User: The target is a BadM/Rrf2 family transcriptional regulator from Clostridiales Family XVII. Incertae Sedis.

Target sequence: MFKVSSKGRYGVKAVYELALHYGEGPLTVALIAHAQNIPEQYLEQLMPSLKRAGIVKGMRGAQGGYVLADRPDQISVKDVVKAVEGPILVADCAGEDAPGCDASDRCIGPDVWTRVQEAVEETMAQMTFQNLVETQRQHLKRWFLRWEQDLQMHGG

Starting minibinder: SEEAARLARAILTFRRIVSRPYARVARRASSGSSSSSDSRRRISYYERLLFFADTAERLLLRD

Backbone model:
Amino acid sequence: MFKVSSKGRYGVKAVYELALHYGEGPLTVALIAHAQNIPEQYLEQLMPSLKRAGIVKGMRGAQGGYVLADRPDQISVKDVVKAVEGPILVADCAGEDAPGCDASDRCIGPDVWTRVQEAVEETMAQMTFQNLVETQRQHLKRWFLRWEQDLQMHGG
Amino acid sequence: SEEAARLARAILTFRRIVSRPYARVARRASSGSSSSSDSRRRISYYERLLFFADTAERLLLRD
């Protein structure tokens, strides 16, 4: 079964935190790890993969840390998952780089799993970090306005 | 704007409501008057609520 490991989850959380602070200067690994509840040593091991993929940049100096290498609307969940997990296939015979099974092209299994693979990849590719930040902004806005309204009806 | 001012007040009110029981639980944990595992769980709960309010302030009032 297709499964996003801890690498994928923590990678997405780390880039999400950088996106929340985009334009506000670099964040240290310690700060990211604390904000997103990621083991700091584990996050230190993930950041080189994100840097190698061109998703983040390291900044030197005492005020150093990491920033996004591009705008949040140019970075997708697919980019991050691929950077830290590598290619993830829903089945051995699915995906662009898969060699297929050893039997034949008449098997309908590769068609099914290729279509599922494409749907998963397209969904992740459409999820940019700008969209994730905006979704959270709208959720929090609705939540606090509704919470305040409910408080006045029941708390008063 | 009116919406921003309303959100600011809502966030401040939320912090006030959370801070009182948080302070109470923190005092009891300090004094050792209640179970340490239960106190730690309650402290963590209130800290997550305050973090939730911090996130809302960042996204709604600073951008």
């Amino acid at each position: 079964m297709f499964k996003v490991s801890s690498k994928g989850r923590y990678g997405v959380k780390a880039v999400y935190e950088l996106a929340l602070h985009y334009g506000e200067g670099p964040l240290t690994v310690a700060l990211i790890a604390h904000a997103q509840n990621i083991p700091e040593q584990y996050l230190e091991q993930l950041m080189p993969s994100l840097k190698r993929a061109g998703i983040v940049k390291g900044m030197r100096g005492a005020q150093g840390g990491y920033v996004l290498a591009d705008r949040p609307d140019q970075i997708s969940v697919k980019d991050v998952v691929k950077a830290v997990e590598g290619p993830i296939l829903v089945a051995d015979c699915a995906g662009e780089d898969a060699p297929g099974c050893d039997a034949s092209d008449r098997c309908i299994g590769p068609d099914v799993w290729t279509r599922v693979q494409e749907a998963v990849e397209e969904t992740m590719a459409q999820m940019t970090f700008q969209n994730l930040v905006e979704t959270q902004r709208q959720h929090l806005k609705r939540w606090f306005l509704r919470w305040e309204q409910d408080l006045q009806m029941h708390g008063g | 704007s009116e919406e921003a001012a309303r959100l600011a007040r809502a966030i401040l009110t939320f912090r006030r409501i959370v801070s009182r029981p948080y302070a109470r639980v923190a005092r009891r944990a300090s004094s050792g008057s209640s179970s340490s595992s239960d106190s730690r769980r309650r402290i963590s709960y209130y800290e997550r609520l305050l973090f939730f309010a911090d996130t809302a302030e960042r996204l709604l009032l600073r951008d």

All structures and changes in binding here are computed, not measured.

Should I expect Ala56Val in the binder to leave binding to the target intact, or change it?

Expert: Expect it to change, much for the worse. Ala56, on the binder's second helix, sits against the target's Leu140 and Phe144, and with valine there no reliable complex is predicted. Valine is also hydrophobic, so the likely problem is shape: its branched side chain may not fit where a lone methyl group does. The starting design remains the running best.

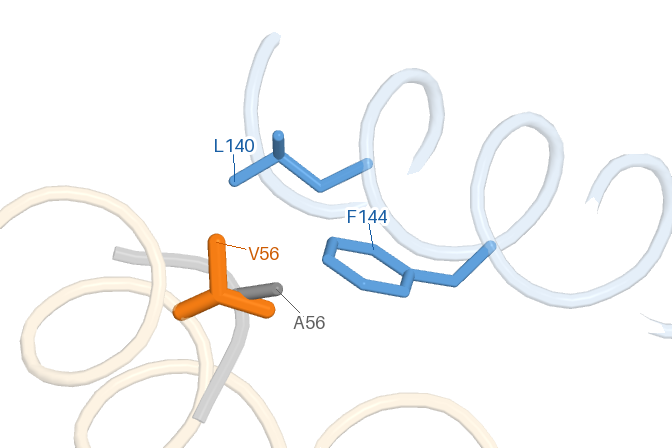
Ala56Val beside target Leu140 and Phe144, with the old side chain in gray, the new one in orange and the target's residues in blue. Here and below, any dashes link polar atoms that lie close in one sampled model; the text goes by what most predictions agree on, which may be fewer bonds.

User: How's predicted binding affected by Ala10Met/Ile11Trp/Arg58Tyr?

Expert: Very negatively. On the binder's first helix, Ala10 and Ile11 both touch the target's Phe144, and Ala10 also meets its Glu148. On the second, Arg58 hydrogen-bonds to target His21. The variant has no dependable placement. Larger side chains may crowd Phe144, and tyrosine may not replace arginine's bond, but this trial cannot separate those effects.

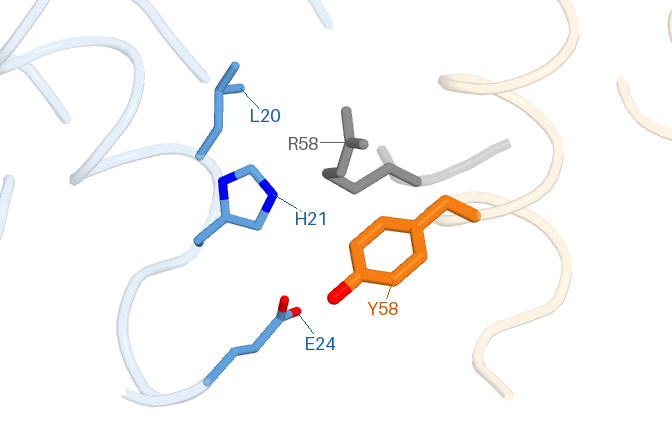
Arg58Tyr near target Leu20, His21 and Glu24, with the variant laid onto the earlier design's pose.

User: Does Leu7Tyr/Phe14Arg/Ala56Val give better predicted affinity than the running best has?

Expert: No, far poorer predicted affinity. Binder Leu7 normally rests on target Lys141 and Leu145, while binder Phe14 lies against the target's aromatic cluster of Trp143, Phe144 and Trp147. No convincing complex forms after the mutations. Trading that ring for a charge could be costly, but Ala56Val already does severe damage alone, so the other two cannot be judged.

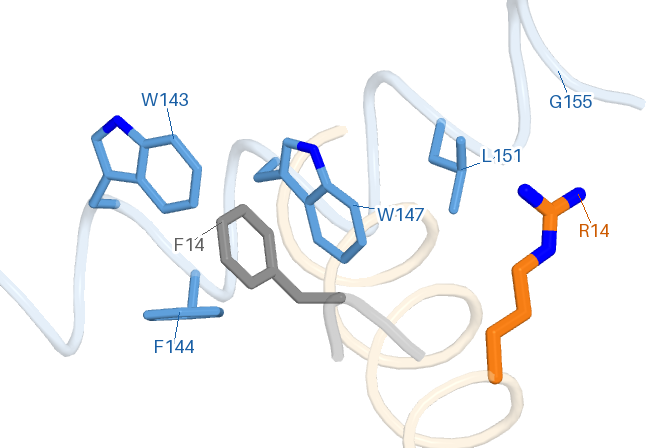
Phe14Arg superimposed on the earlier pose, with target Trp143, Phe144, Trp147 and Leu151.

User: Is Ala10Thr/Phe52Ile/Leu60Trp likely to hurt the interaction with the target?

Expert: Yes, it is predicted to hurt badly. On the second helix, Phe52 covers target Leu140, Trp143 and Phe144, and Leu60 meets target Arg137, Leu140 and Lys141. The mutations reshape both side chains and put a polar, branched one at position 10, leaving the binder's position uncertain. Isoleucine and tryptophan are still hydrophobic, so fit may be the trouble, though no single culprit emerges.

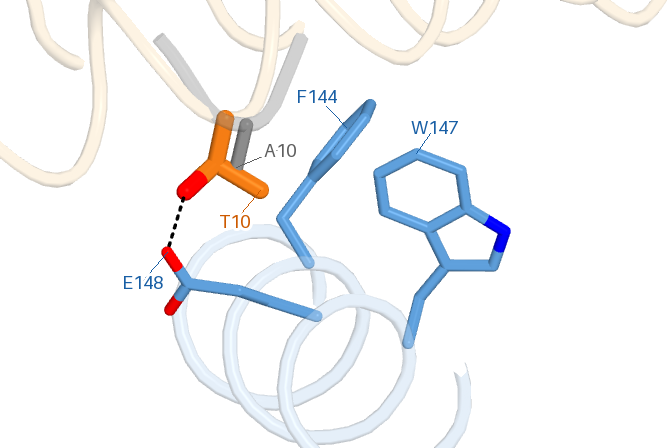
Ala10Thr with target Phe144, Trp147 and Glu148.

User: Would the Ala56Arg/Leu59Tyr/Asp63Ser variant be preferred over the running best for engaging the target?

Expert: No, the running best is predicted to bind far better. Its Leu59 nestles among target Leu20, Gln136 and Arg137, with a backbone hydrogen bond to Arg137, while its Asp63 has no lasting contact. The variant finds no clear docking arrangement. If position 56 is too cramped for valine, arginine plausibly fits poorly too, although the other mutations may contribute.

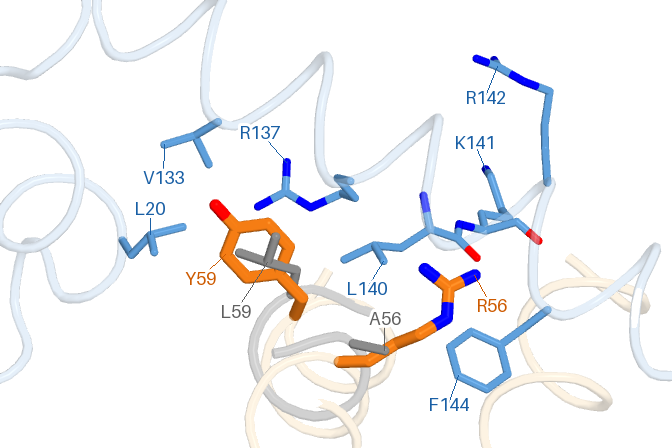
Leu59Tyr and Ala56Arg laid onto the earlier pose, near target Leu20, Arg137, Leu140 and Phe144.

User: Should I expect Ile11Trp/Thr13Met/Leu60Tyr to leave binding intact, or change it?

Expert: Expect a large change for the worse. In the running best, Ile11 touches target Phe144, Thr13 touches target Trp147, and Leu60 lies by target Leu140. All three grow, and the modelled complex becomes unreliable. Excess bulk is a reasonable guess, but none of these mutations is tested alone.

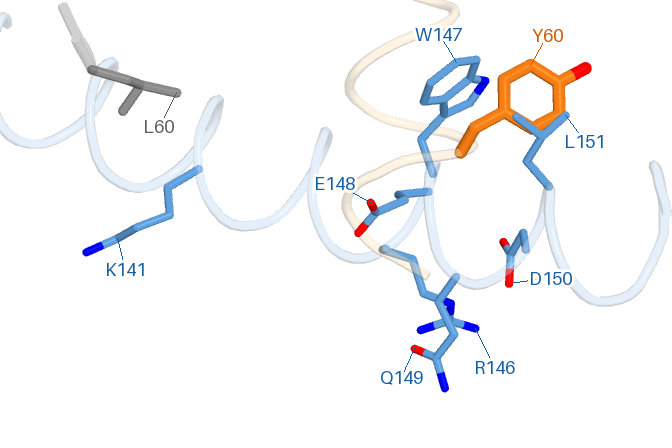
Leu60Tyr overlaid on the earlier pose, with target residues including Lys141, Trp147 and Glu148.

User: How's predicted binding affected by Ala10Ile?

Expert: It isn't, really. Isoleucine keeps alanine's contacts with target Phe144 and Glu148 and also reaches Trp147, but binder Ala56 loses touch with target Leu140. The gain and loss may offset each other. Position 10 evidently has room for a larger side chain, so size there alone is a weak explanation for the earlier losses. The running best keeps alanine.

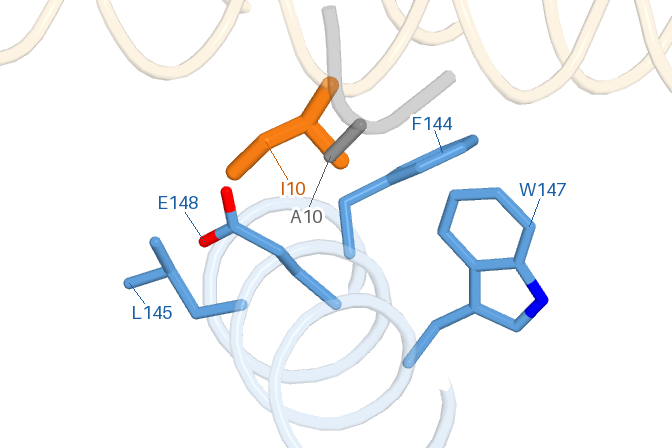
Ala10Ile among target Phe144, Leu145, Trp147 and Glu148.

User: Does Ala10Arg/Phe51His/Leu59Ile give better modelled affinity than the running best has?

Expert: No, much poorer modelled affinity. The mutations put a charge beside target Phe144, a more polar ring where binder Phe51 meets target Ala35, and different branching where binder Leu59 meets target Leu20, Gln136 and Arg137. Any of these could disturb the fit, and the variant's structure is too uncertain to say which does.

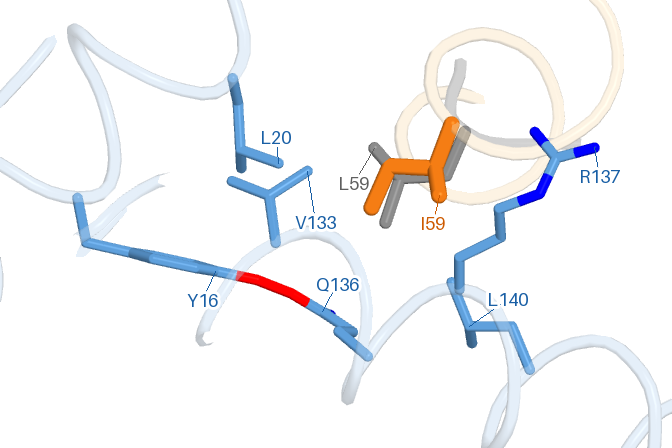
Leu59Ile with target Tyr16, Leu20, Val133, Gln136, Arg137 and Leu140.

User: Is Glu3Leu likely to hurt the interaction?

Expert: No, the predicted interaction stays about the same. Glu3, near the start of the first helix, forms a salt bridge with target Lys141. Leucine gives that up and leans on target Leu145 instead. Either the hydrophobic contact compensates or neither matters much. The starting design is still the running best.

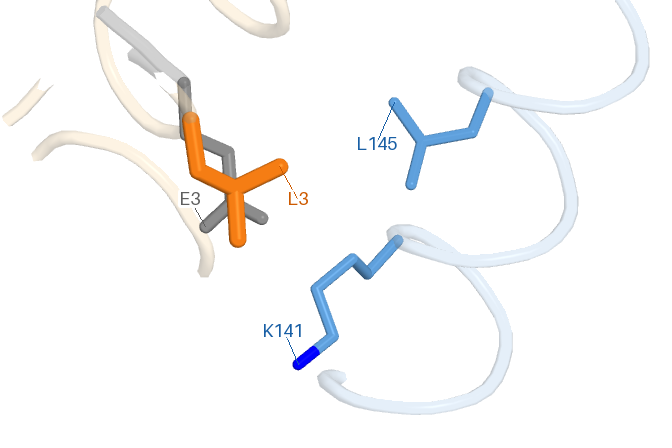
Glu3Leu beside target Lys141 and Leu145.

User: Would the Phe52Lys variant be preferred over the running best for engaging the target?

Expert: Yes, it is predicted to bind better. Lysine touches the same target residues as phenylalanine, namely Leu140, Trp143 and Phe144, and binder Thr55 gains a contact with Leu140. Lysine's long hydrocarbon stem can lie along nonpolar surfaces while its charged tip stays in water. Its slimmer shape may also let the helix settle more snugly. Phe52Lys is carried forward in the new running best.

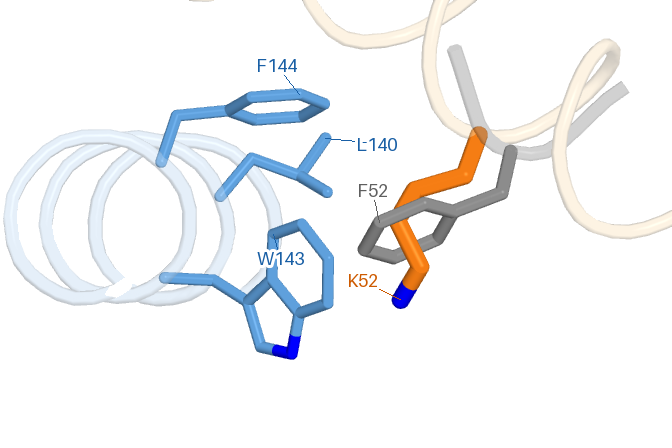
Phe52Lys against target Leu140, Trp143 and Phe144.

User: Should I expect Arg6Glu/Phe51Leu/Lys52Gly to leave binding intact, or change it?

Expert: Expect it to change sharply for the worse. Binder position 6 still touches target Leu145 but loses its salt bridge to target Glu148, placing like charges near each other. Leu51 rests on target Ala35, while Gly52 gives up all of lysine's contacts and may loosen the helix.

Elsewhere, binder Thr55, Leu59 and Arg62 lose their respective contacts with target Leu140, Gln136 and Glu24. Binder Ala10 gains contact with target Phe144, and binder Glu47 hydrogen-bonds to target His34, apparently without making up the difference. The glycine and the charge reversal are both plausible causes.

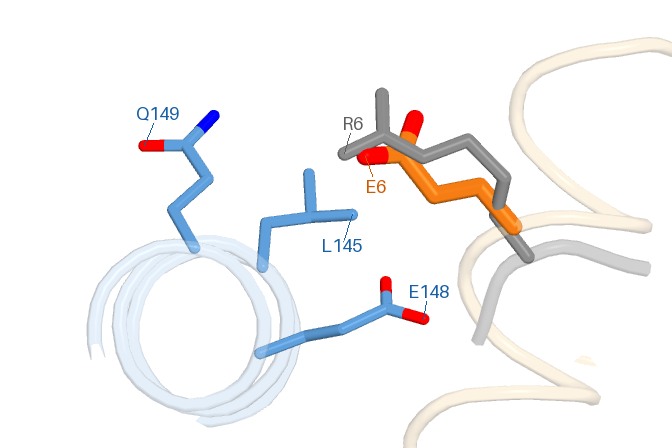
Arg6Glu near target Leu145, Glu148 and Gln149.

User: How's predicted binding affected by Leu7Arg?

Expert: Negatively, and by a lot. Leu7 lies against the target's Lys141 and Leu145, and with arginine the binder has no trustworthy position on the target. This mutation comes alone, so position 7 is clearly sensitive. Arginine probably spoils the hydrophobic fit while bringing a positive charge close to that of Lys141.

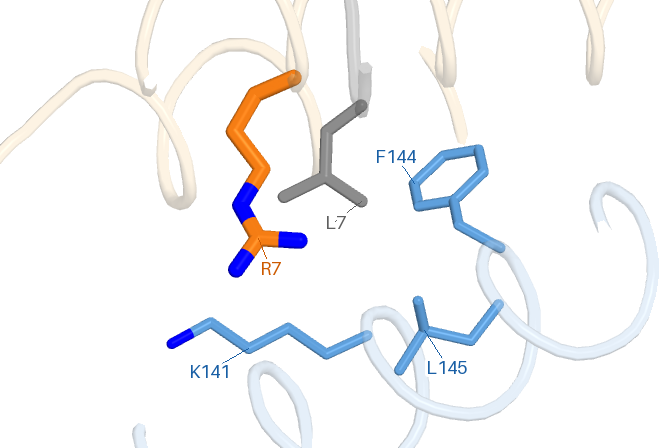
Leu7Arg with target Lys141, Phe144 and Leu145.

User: Does Ser35Pro give better computed affinity than the running best has?

Expert: No, about equal computed affinity. Position 35 is in the loop between the binder's helices, and neither residue makes lasting contact with the target. Proline restricts the backbone, which this loop seems to tolerate without benefit. Serine stays.

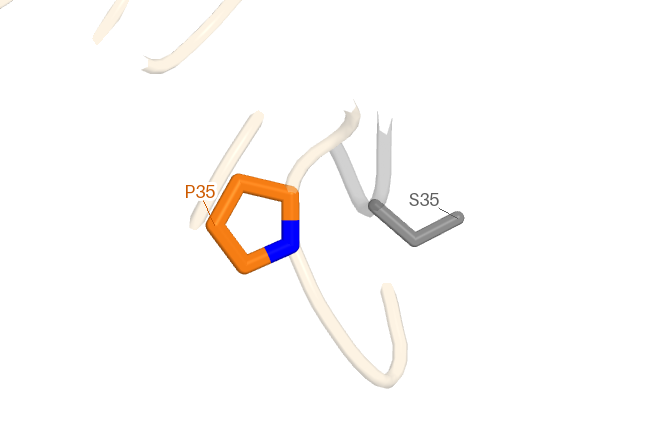
Ser35Pro, with the old binder laid onto the new pose and no target residue near enough to draw.

User: Is Lys52His/Leu59His/Arg62Gln likely to hurt the interaction?

Expert: Yes, it likely hurts it severely. Histidine replaces both the lysine stem beside target Leu140, Trp143 and Phe144 and the leucine beside target Leu20, Gln136 and Arg137. Glutamine removes the charge that binder Arg62, in the terminal loop, pairs with target Glu24. No well-defined complex is predicted. Polar rings may suit these sites poorly, but the lost salt bridge could also matter.

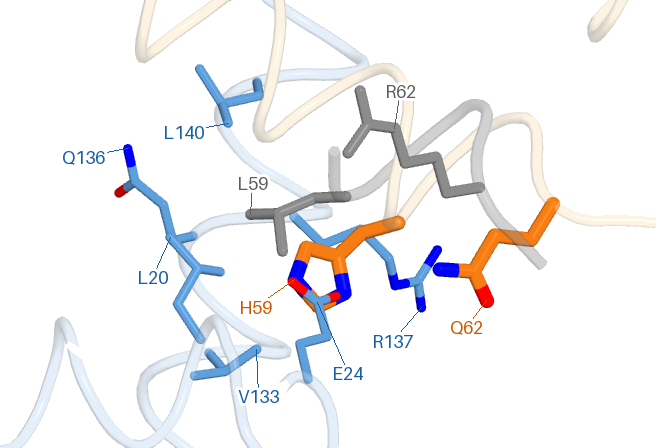
Leu59His and Arg62Gln near target Leu20, Glu24, Gln136 and Arg137.

User: Would the Asp38Ala/Ser44Asn/Phe51Ile variant be preferred over the running best?

Expert: Yes, it binds better in the prediction. All three mutations are on the second helix. In the running best, Phe51 only grazes target Glu17 and Ala35, whereas isoleucine settles against Ala35. Asn44 brushes target His34, where serine had no steady partner, and binder Glu47 now lies against His34 and hydrogen-bonds to it.

Position 38 stays off the interface, though alanine generally favors a helix more than aspartate does. No mutation can take the credit alone, and all three join Phe52Lys in the running best.

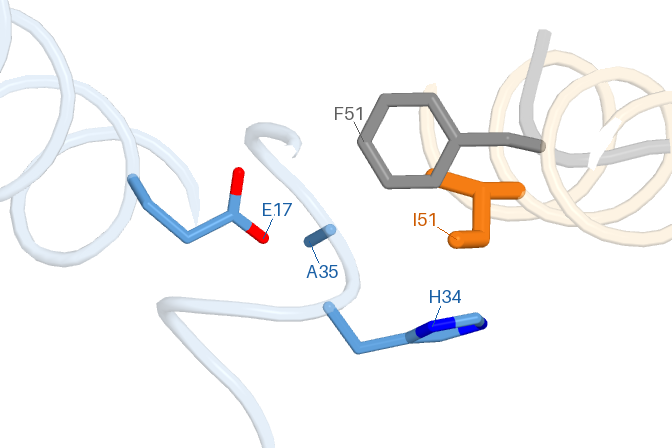
Phe51Ile with target Glu17, His34 and Ala35.

User: Should I expect Glu3Leu/Arg28Glu/Arg48His to leave binding intact, or change it?

Expert: Expect it to stay intact. Leu3 again swaps the salt bridge with target Lys141 for contact with target Leu145, and binder position 28 has no steady partner either way. His48 adds a hydrogen bond to the backbone of target His34 that arginine lacked. Such a bond may gain little if it merely replaces one to water. None of these is kept.

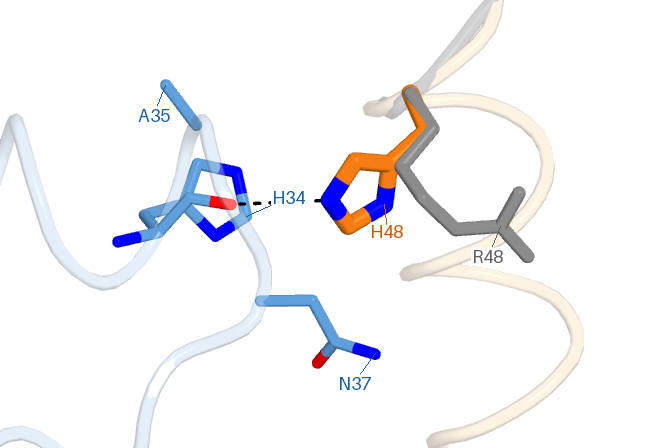
Arg48His near target His34, Ala35 and Asn37.

User: How's predicted binding affected by Glu2Pro/Ile17Arg/Val25Ala?

Expert: Hardly at all. On the first helix, Arg17 keeps isoleucine's contacts with target Trp147 and Leu151, probably through its long stem, and hydrogen-bonds to the backbone of target Gly156. Binder positions 2 and 25 stay off the interface. Binder Leu59 gains contact with target Val133, while binder Glu3 loses its salt bridge. These shifts may cancel, and the running best is unchanged.

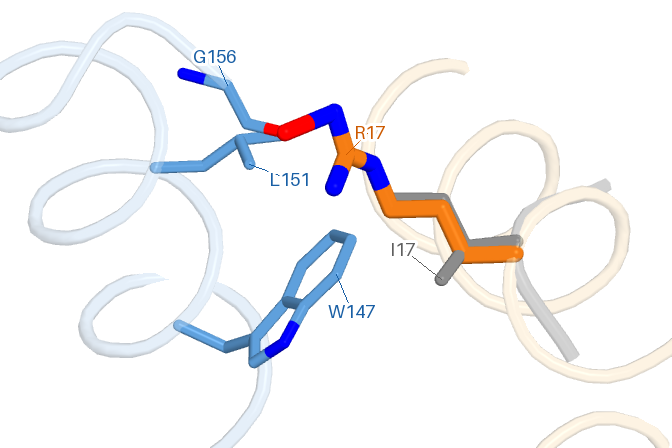
Ile17Arg beside target Trp147, Leu151 and Gly156.

User: Which design comes out best overall?

Expert: The one carrying Asp38Ala/Ser44Asn/Phe51Ile/Phe52Lys. It is predicted to bind far better than the start, and its interface is modelled with confidence.

Final sequence: SEEAARLARAILTFRRIVSRPYARVARRASSGSSSSSASRRRINYYERLLIKADTAERLLLRD

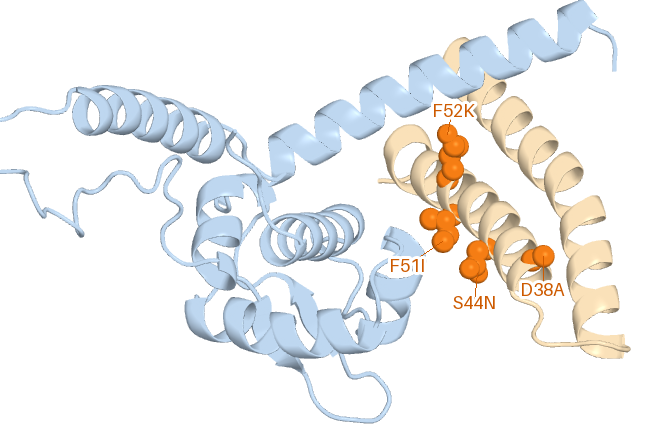
The whole final complex, with the target in pale blue, the binder in pale orange and the side chains that differ from the start as orange spheres.

User: What does this target want from a binder?

Expert: The predictions favor closely fitted, largely hydrophobic side chains along the target helix bearing Leu140, Trp143, Phe144, Leu145 and Trp147. The binder's first helix supplies Leu7, Ala10, Ile11, Thr13, Phe14 and Ile17, with Arg6 pairing with target Glu148. Its second supplies a small Ala56, leucines at 59 and 60, and a long side chain at 52, where lysine is preferred to phenylalanine.

The favored design also reaches the target's earlier helices, placing Ile51 on Ala35, Thr55 on Leu20, and hydrogen bonds from Glu47 and Arg58 to His34 and His21. Binder positions 3, 10, 17 and 35 accept some change without predicted gain.

The clearest things to avoid in the binder are valine at 56, presumably along with anything bulkier, and arginine at 7. The predictions also disfavor combinations that enlarge 11 or 60, replace Leu59, or strip the side chain from 52 while reversing the charge at 6, though the cost of each of those mutations alone is unknown.